# A minibinder against a phage portal protein, one side chain at a time

Our target is a phage portal protein from Agathobaculum, or possibly one domain of it: MGGLSAFMAQNVKKPENIKLVVSDRFVDENGKPIEWEVRCISSEENEVLQRDCIRQIPIPGKRNQYRQAADTVLYGRKLAAACTVFPNLNDAELQDSYHVKCAEDLIVKLLSVPGELAAYIDYLEGMCSPNQSLGDLVDEAKN

We start from this 68-residue minibinder: SRFREILFDIFMMFMRDLRRSRSRAGDLRLLEEFTRTLRSIRDAVSSGERKEFVEYLIAEFAREVAAR

Predicted complex (target, then binder):
């Protein structure tokens, strides 16, 4: 059993969720800012999110012609929805209170103060891809 | 595809830097660096489809810089 034991799925250390205050505007009954609970998505989850954000968009002035576009706004919202464990962005009562129908729209309403959502997404992106090297990515793309 | 995933990862690295930028000169420096980086990839690949995707991302980043 020697050399592969450390790599067995049941023996590998799993990432822990992170607690942080994302916005001071959400306070408990004592007025203390509530911590959010956040997880990293896996590489496989991220690939799905990236795939879901490729859209075909009509080319202005050209009938029946389309281009693919990366919807980076949607990607950031989907990343936030996938990474946010608490508050539960899929909670129906919470969504109803903001008059939205999905987690991606709810996060926009929750973090509506200018800069809040962008800062949260920037944090999530850095947390989920900590070891990427531009040079390594460029080299891989060329080969 | 793996190629598209890599290019998207590069795009998002530059988008993160663009969001942190505090000057127009910094924004334009990022555009120049992104364009140069992606063109080096474009020149290294043989597939027309891959070249088109590279040009698409250059245009998308240029639009993001212009929108700042």
């Amino acid at each position: 059993m020697g050399g592969l034991s450390a790599f067995m799925a049941q023996n590998v250390k799993k990432p822990e969720n992170i607690k942080l205050v994302v916005s001071d505007r959400f306070v408990d009954e004592n007025g203390k800012p509530i911590e959010w609970e956040v997880r990293c998505i896996s590489s496989e989850e991220n690939e799905v999110l990236q795939r879901d954000c490729i859209r075909q968009i009509p080319i202005p002035g050209k009938r029946n012609q389309y281009r693919q576009a990366a919807d980076t706004v949607l990607y950031g919202r989907k990343l936030a929805a996938a990474c946010t464990v608490f508050p539960n962005l899929n909670d129906a009562e919470l969504q109803d209170s903001y008059h939205v129908k999905c987690a991606e729209d709810l996060i926009v309403k929750l973090l509506s103060v200018p800069g809040e959502l962008a800062a949260y997404i920037d944090y999530l992106e850095g947390m989920c891809s900590p070891n990427q090297s531009l040079g390594d990515l460029v080299d891989e793309a060329k080969n | 595809s793996r190629f598209r995933e890599i290019l998207f990862d590069i795009f998002m690295m530059f988008m993160r830097d663009l969001r942190r930028s505090r000057s127009r000169a910094g924004d334009l420096r990022l555009l120049e660096e992104f364009t140069r980086t992606l063109r080096s990839i474009r020149d290294a690949v043989s597939s027309g489809e891959r070249k088109e995707f590279v040009e698409y991302l250059i245009a998308e980043f240029a639009r993001e810089v212009a929108a700042r």

The site on the target is largely helical. It includes a hydrophobic patch of L134, L137, V138 and A141, an acidic pair in D122 and E125, a mixed surface around Q50 and Y75, and a strand running from R67 to A70. The binder's first helix makes most of the contacts, while its second rests near target K142 and its third meets the strand.

Every structure and every verdict on binding here comes from prediction, with no measurement behind it. Each round makes one substitution in the parent sequence, meaning the best design so far, and is judged against it.

## The strand and the neighboring surface

Let's begin on the third helix with R63->D. Binder R63 sits close to target R67, positive beside positive. The calculation has no preference between the two versions. Aspartate removes the like-charge pairing but finds no lasting partner, so this position probably contributes little.

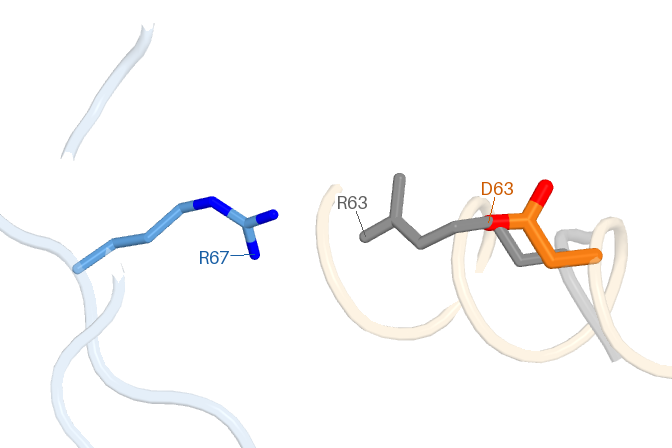
R63->D beside target R67, with the old side chain in gray, the new one in orange and target residues in blue. Here and below, any dashes link polar atoms that lie close in one sampled model; only those that persist from model to model count as bonds in the text.

Next is R19->Q on the first helix, where the arginine forms a salt bridge with target E125. The result is about level with the parent sequence. Glutamine hydrogen-bonds to target T72, and binder Y56 loses touch with target A69. One polar contact may simply stand in for another.

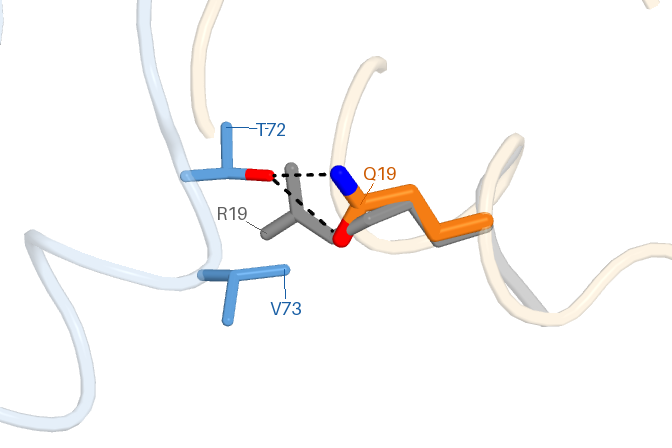
R19->Q near target T72 and V73, with the old binder overlaid on the new pose.

On the same helix, binder D9 hydrogen-bonds to target Q50 and Q132, and D9->N removes its charge while keeping its shape. This is neither favored nor disfavored. Asparagine retains the bond to Q50, and binder R63 settles against target R67. The negative charge seems dispensable in this setting.

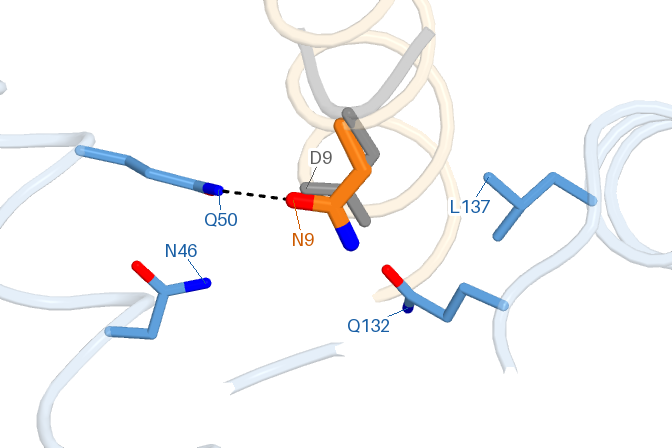
D9->N among target N46, Q50, Q132 and L137.

Its neighbor F8 lies against target Q50, A70 and Y75, and F8->Y adds a hydroxyl to the ring. The calculation calls it a draw. Tyrosine contacts target Q68 and A69 and bonds to the Q68 backbone, while binder D9 loses its bond to target Q50. The gains may offset the losses.

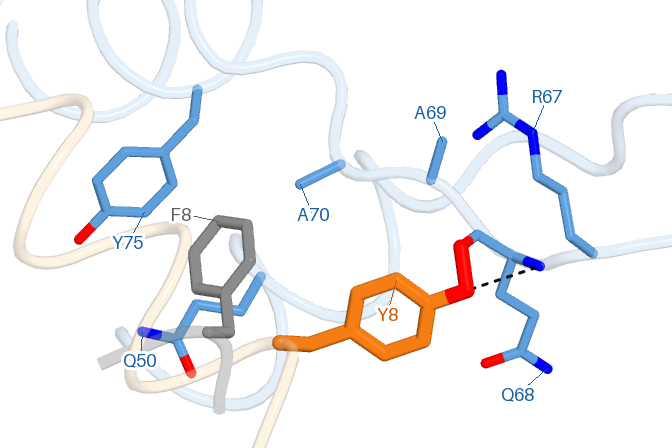
F8->Y with target Q50, Y75 and the strand from R67 to A70.

Still working from the starting design, we try Y56->M on the third helix. The tyrosine leans on target Q68 and A69 and hydrogen-bonds to the backbone of A70. The calculation favors the substitution, and it enters the parent sequence. Methionine keeps both packing contacts and gives up the hydrogen bond. Perhaps a flexible side chain fits this strand more easily, though the contacts alone don't explain the gain.

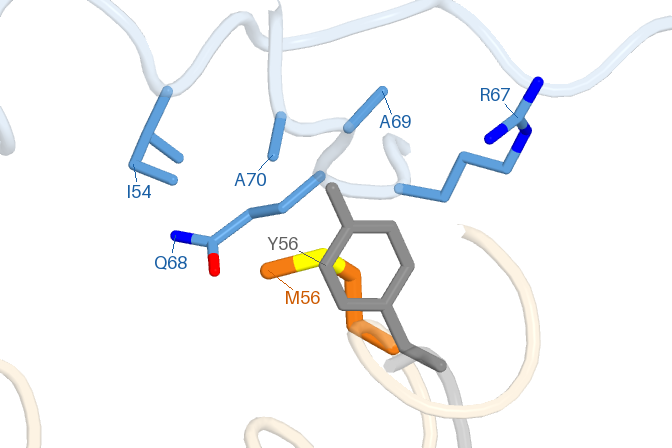
Y56->M beside target I54, R67, Q68, A69 and A70.

## Along the first helix

Binder R16 only grazes target D122, E125 and G126 at this stage, and R16->L makes it hydrophobic. This one is disfavored. Leucine brushes D122 and E125, so the contacts hardly change. A plausible reason is that a positive charge helps near those acids even without a close pairing.

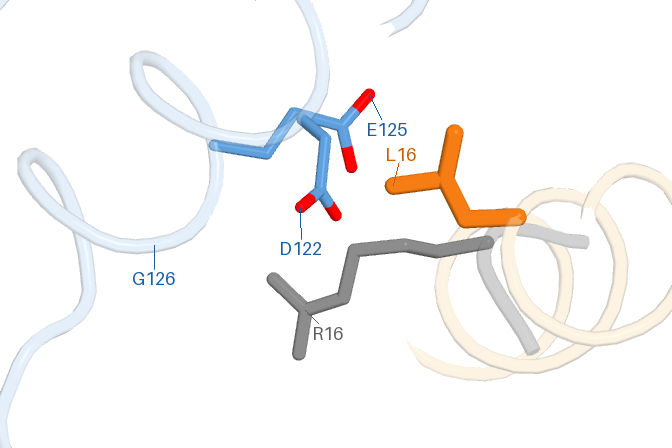
R16->L facing target D122, E125 and G126.

Now consider F8->L. In the current parent sequence, the ring rests on target Q50, I54 and Y75. The calculation disfavors leucine. It reaches Q50 and I54 but misses Y75, which suggests that a broad ring covers this surface better. Nearby, binder E5 gains contact with target E47, while the backbone of binder S1 loses its bond to that residue.

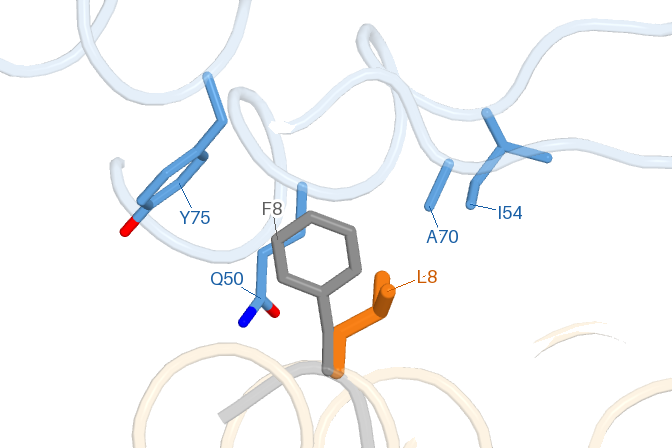
F8->L with target Q50, I54, A70 and Y75.

One position earlier, L7->A shortens a side chain that just skims target A141. It is strongly favored, and the parent sequence now carries A7 along with M56. Alanine makes no persistent target contact, and binder D9 loses its bond to target Q132, so the cause isn't obvious. Removing bulk may let the helix settle differently against the target or the rest of the binder.

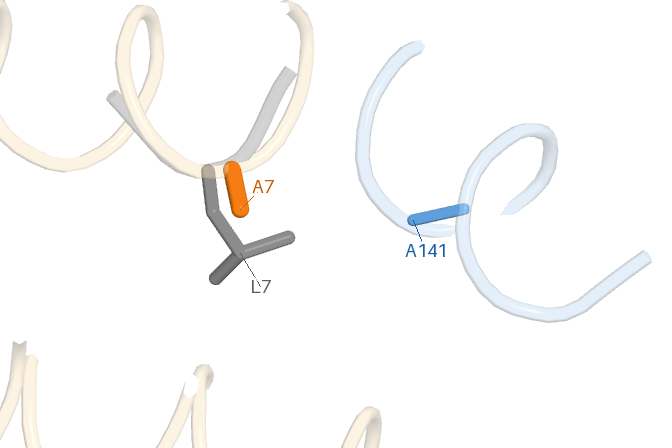
L7->A next to target A141.

## A binder loop and the surface around target Q50

S47->D puts a charge in the loop between the binder's second and third helices, where serine has no regular partner on the target. The calculation is indifferent. Aspartate finds no partner either, as we might expect away from the interface, and S47 stays.

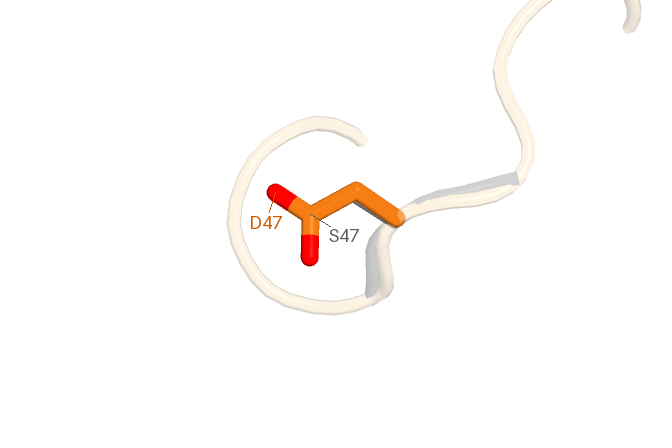
S47->D, with no target residue near enough to be drawn.

Binder D9 now hydrogen-bonds to target N46 and Q50 and touches P130. What happens with D9->R? It comes out disfavored. Arginine bonds to target S43 and Q132 instead. Further off, binder E60 gains contacts with the target strand, and binder R16 slips off target E125. Since asparagine is tolerated in the earlier round, the trouble is more likely arginine's length or positive charge than the loss of an acid.

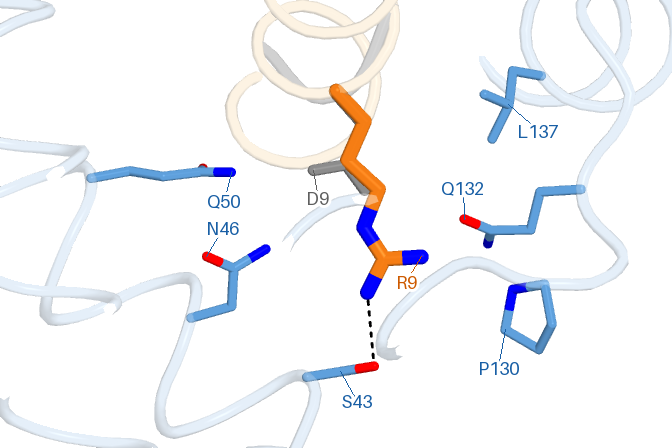
D9->R among target S43, N46, Q50, P130, Q132 and L137.

## Target Y75 and the acidic pair

We return to F8->L, this time with A7 in place and the ring still against target Q50, I54 and Y75. Here it is strongly disfavored. Leucine again falls short of Y75, and binder D9 loses its bond to target N46. Seeing Y75 lost in both backgrounds strengthens the case for a ring.

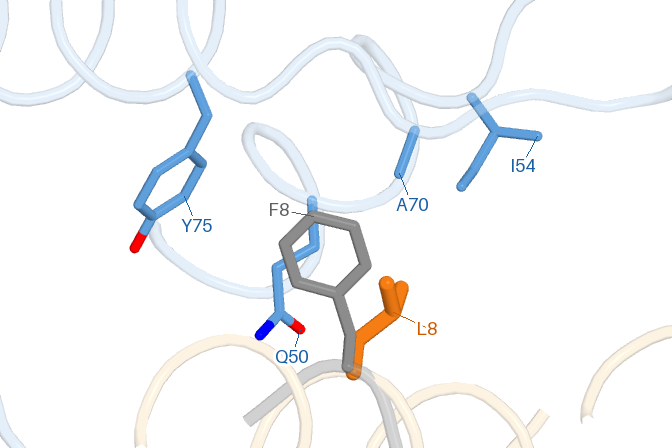
F8->L in the A7 background, with target Q50, I54, A70 and Y75.

R16->L also gets another look. The arginine now forms a salt bridge with target D122, bonds to its backbone and lies along target E125. The calculation disfavors the substitution by a wide margin. Leucine touches both acids but offers neither a charge nor a side-chain hydrogen bond. The larger penalty probably reflects how much more arginine does in this parent sequence.

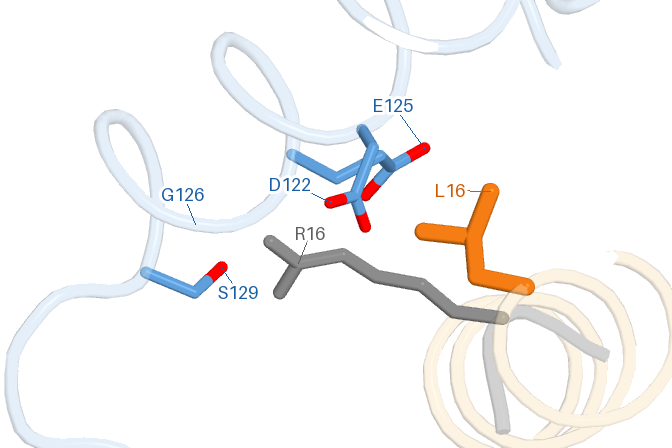
R16->L in the A7 background, with target D122, E125, G126 and S129.

With F8->A, the side chain spanning target Q50, I54 and Y75 shrinks to a methyl group. This is heavily disfavored. The prediction gives no reliable placement for the binder, so we can't read new contacts, but the ring may well help to seat the helix.

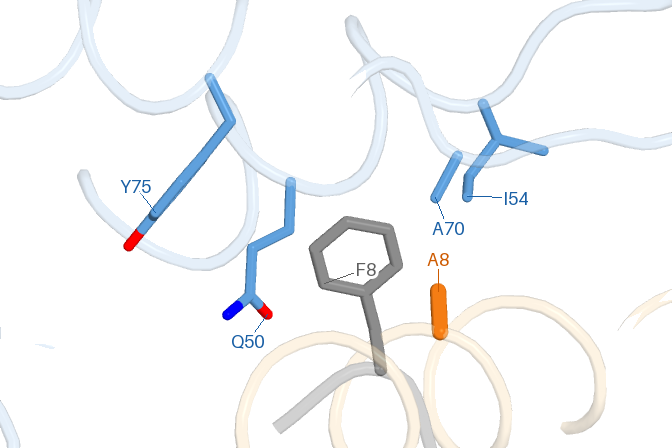
F8->A with target Q50, I54, A70 and Y75.

R16->P places proline where arginine engages target D122 and E125. The calculation comes down strongly against it. Proline holds no stable contact with the target, and the salt bridge from binder R20 to D122 passes to binder R19. Like leucine, proline lacks the charge, and it may also distort the helix because it has no backbone NH.

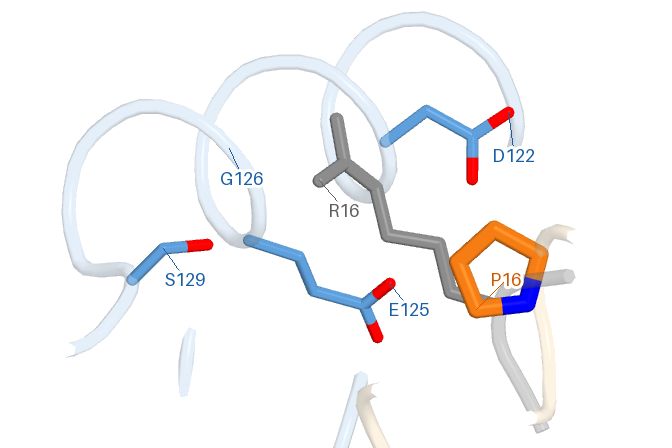
R16->P opposite target D122, E125, G126 and S129.

## The helix around target A141

Near the start of the binder, F3 rests on target A141, and we try F3->L. The substitution is disfavored. Leucine only grazes A141, while binder I10 loses target V138 and binder I41 loses target K142. The larger ring may help hold both binder helices against this patch.

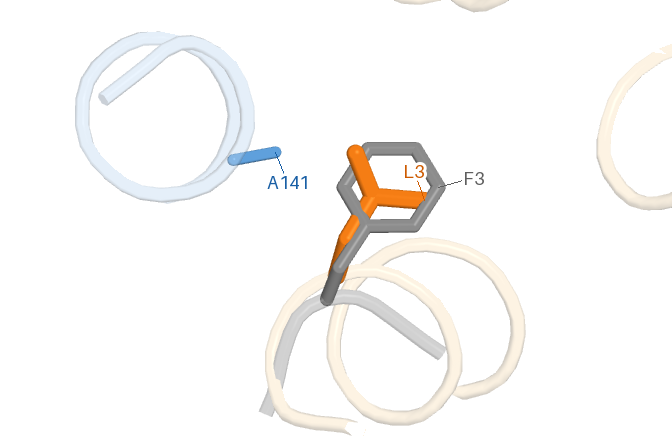
F3->L beside target A141.

A turn further on, I6->F changes a residue nestled among target L137, E140 and A141. The calculation strongly disfavors it. Phenylalanine keeps E140 and A141 but loses L137, and the salt bridge from binder R2 to target E140 disappears. This spot appears to suit a compact, branched shape better than a ring.

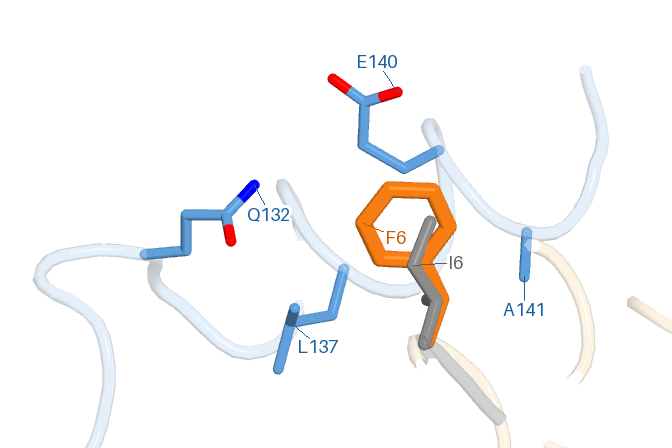
I6->F among target Q132, L137, E140 and A141.

## From target E47 across to the strand

Binder E5 sits near target E47, acid beside acid, and E5->H removes that pairing. The outcome is essentially unchanged, so E5 stays. Histidine contacts target E47 and hydrogen-bonds to Q50, and binder R4 gains a bond to target Q68, but binder D9 loses its bond to target N46. As at position 63, relieving an apparent repulsion brings no clear predicted benefit.

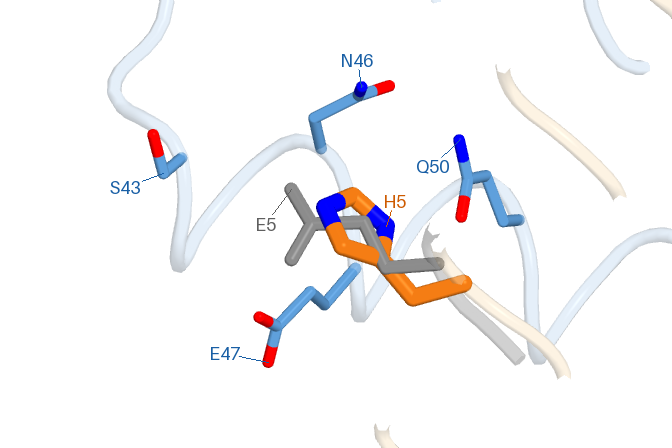
E5->H near target S43, N46, E47 and Q50.

On the third helix, E60->I replaces a glutamate that lies against target A70. It is disfavored, and by a lot. Isoleucine contacts target Q68 and A69, while binder M56 loses A69. Binder E5 gains bonds to target S43 and N46, but binder D9 loses N46 and binder R19 loses its salt bridge to target E125. Such scattered changes suggest that the branched side chain shifts the whole binder.

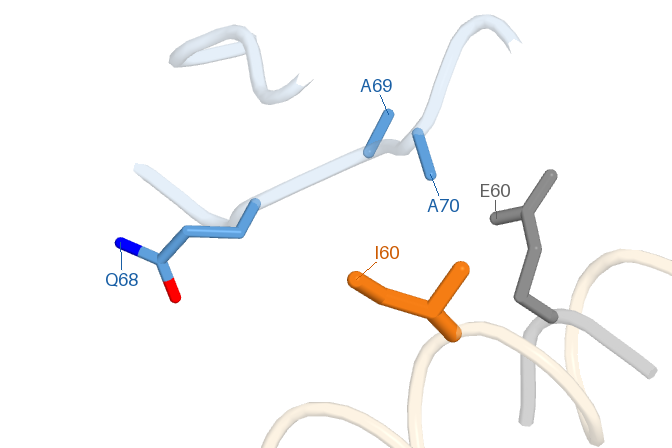
E60->I along target Q68, A69 and A70.

F8->G removes the side chain that meets target Q50, I54 and Y75. The calculation strongly disfavors glycine. It makes no lasting contact, binder D9 loses target N46, and binder M56 and E60 rearrange along the strand. The missing ring is the likely cause, as with leucine and alanine, and glycine may loosen the helix too.

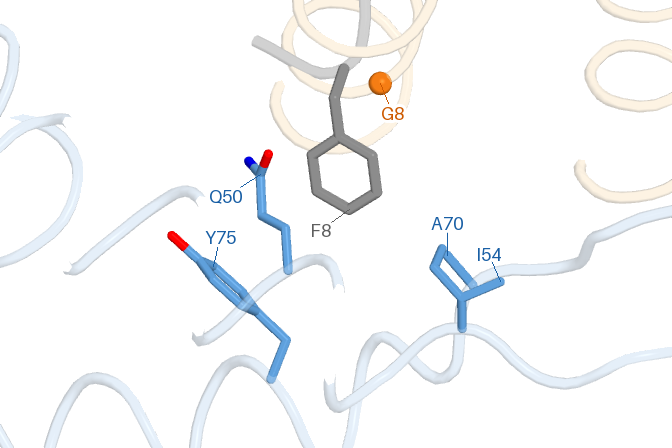
F8->G with target Q50, I54, A70 and Y75.

## The whole interface

The best design overall carries L7->A and Y56->M: SRFREIAFDIFMMFMRDLRRSRSRAGDLRLLEEFTRTLRSIRDAVSSGERKEFVEMLIAEFAREVAAR

The calculation strongly favors it over the starting design, and its interface is predicted with confidence.

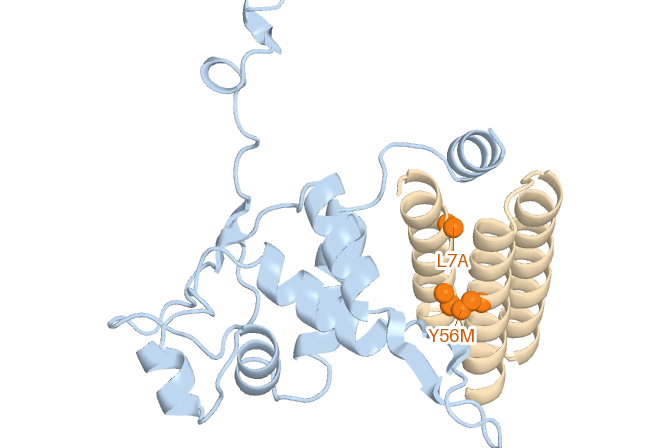
The final complex, with the target in pale blue, the binder in pale orange, and binder A7 and M56 as orange spheres.

So what does this target want? The predictions favor a first helix with an aromatic ring at position 8, where phenylalanine meets target Q50, I54 and Y75, and arginine at 16, facing target D122 and E125. They favor F3 and I6 against the helix around target A141, a surface also covered by the untested binder residues I10, M13, F14 and I41. Position 9 suits a short polar side chain that can bond to target Q50. Alanine is preferred to leucine at 7, and along the target strand the preferences are methionine at 56 and glutamate at 60.

The predictions argue against shrinking position 8, putting leucine or proline at 16, and using leucine at 3, phenylalanine at 6, arginine at 9 or isoleucine at 60. Positions 5, 19, 47 and 63 each tolerate the one substitution tried. Above all, they favor keeping the ring at 8, the close fit at 6 and the arginine at 16, with little bulk at 7.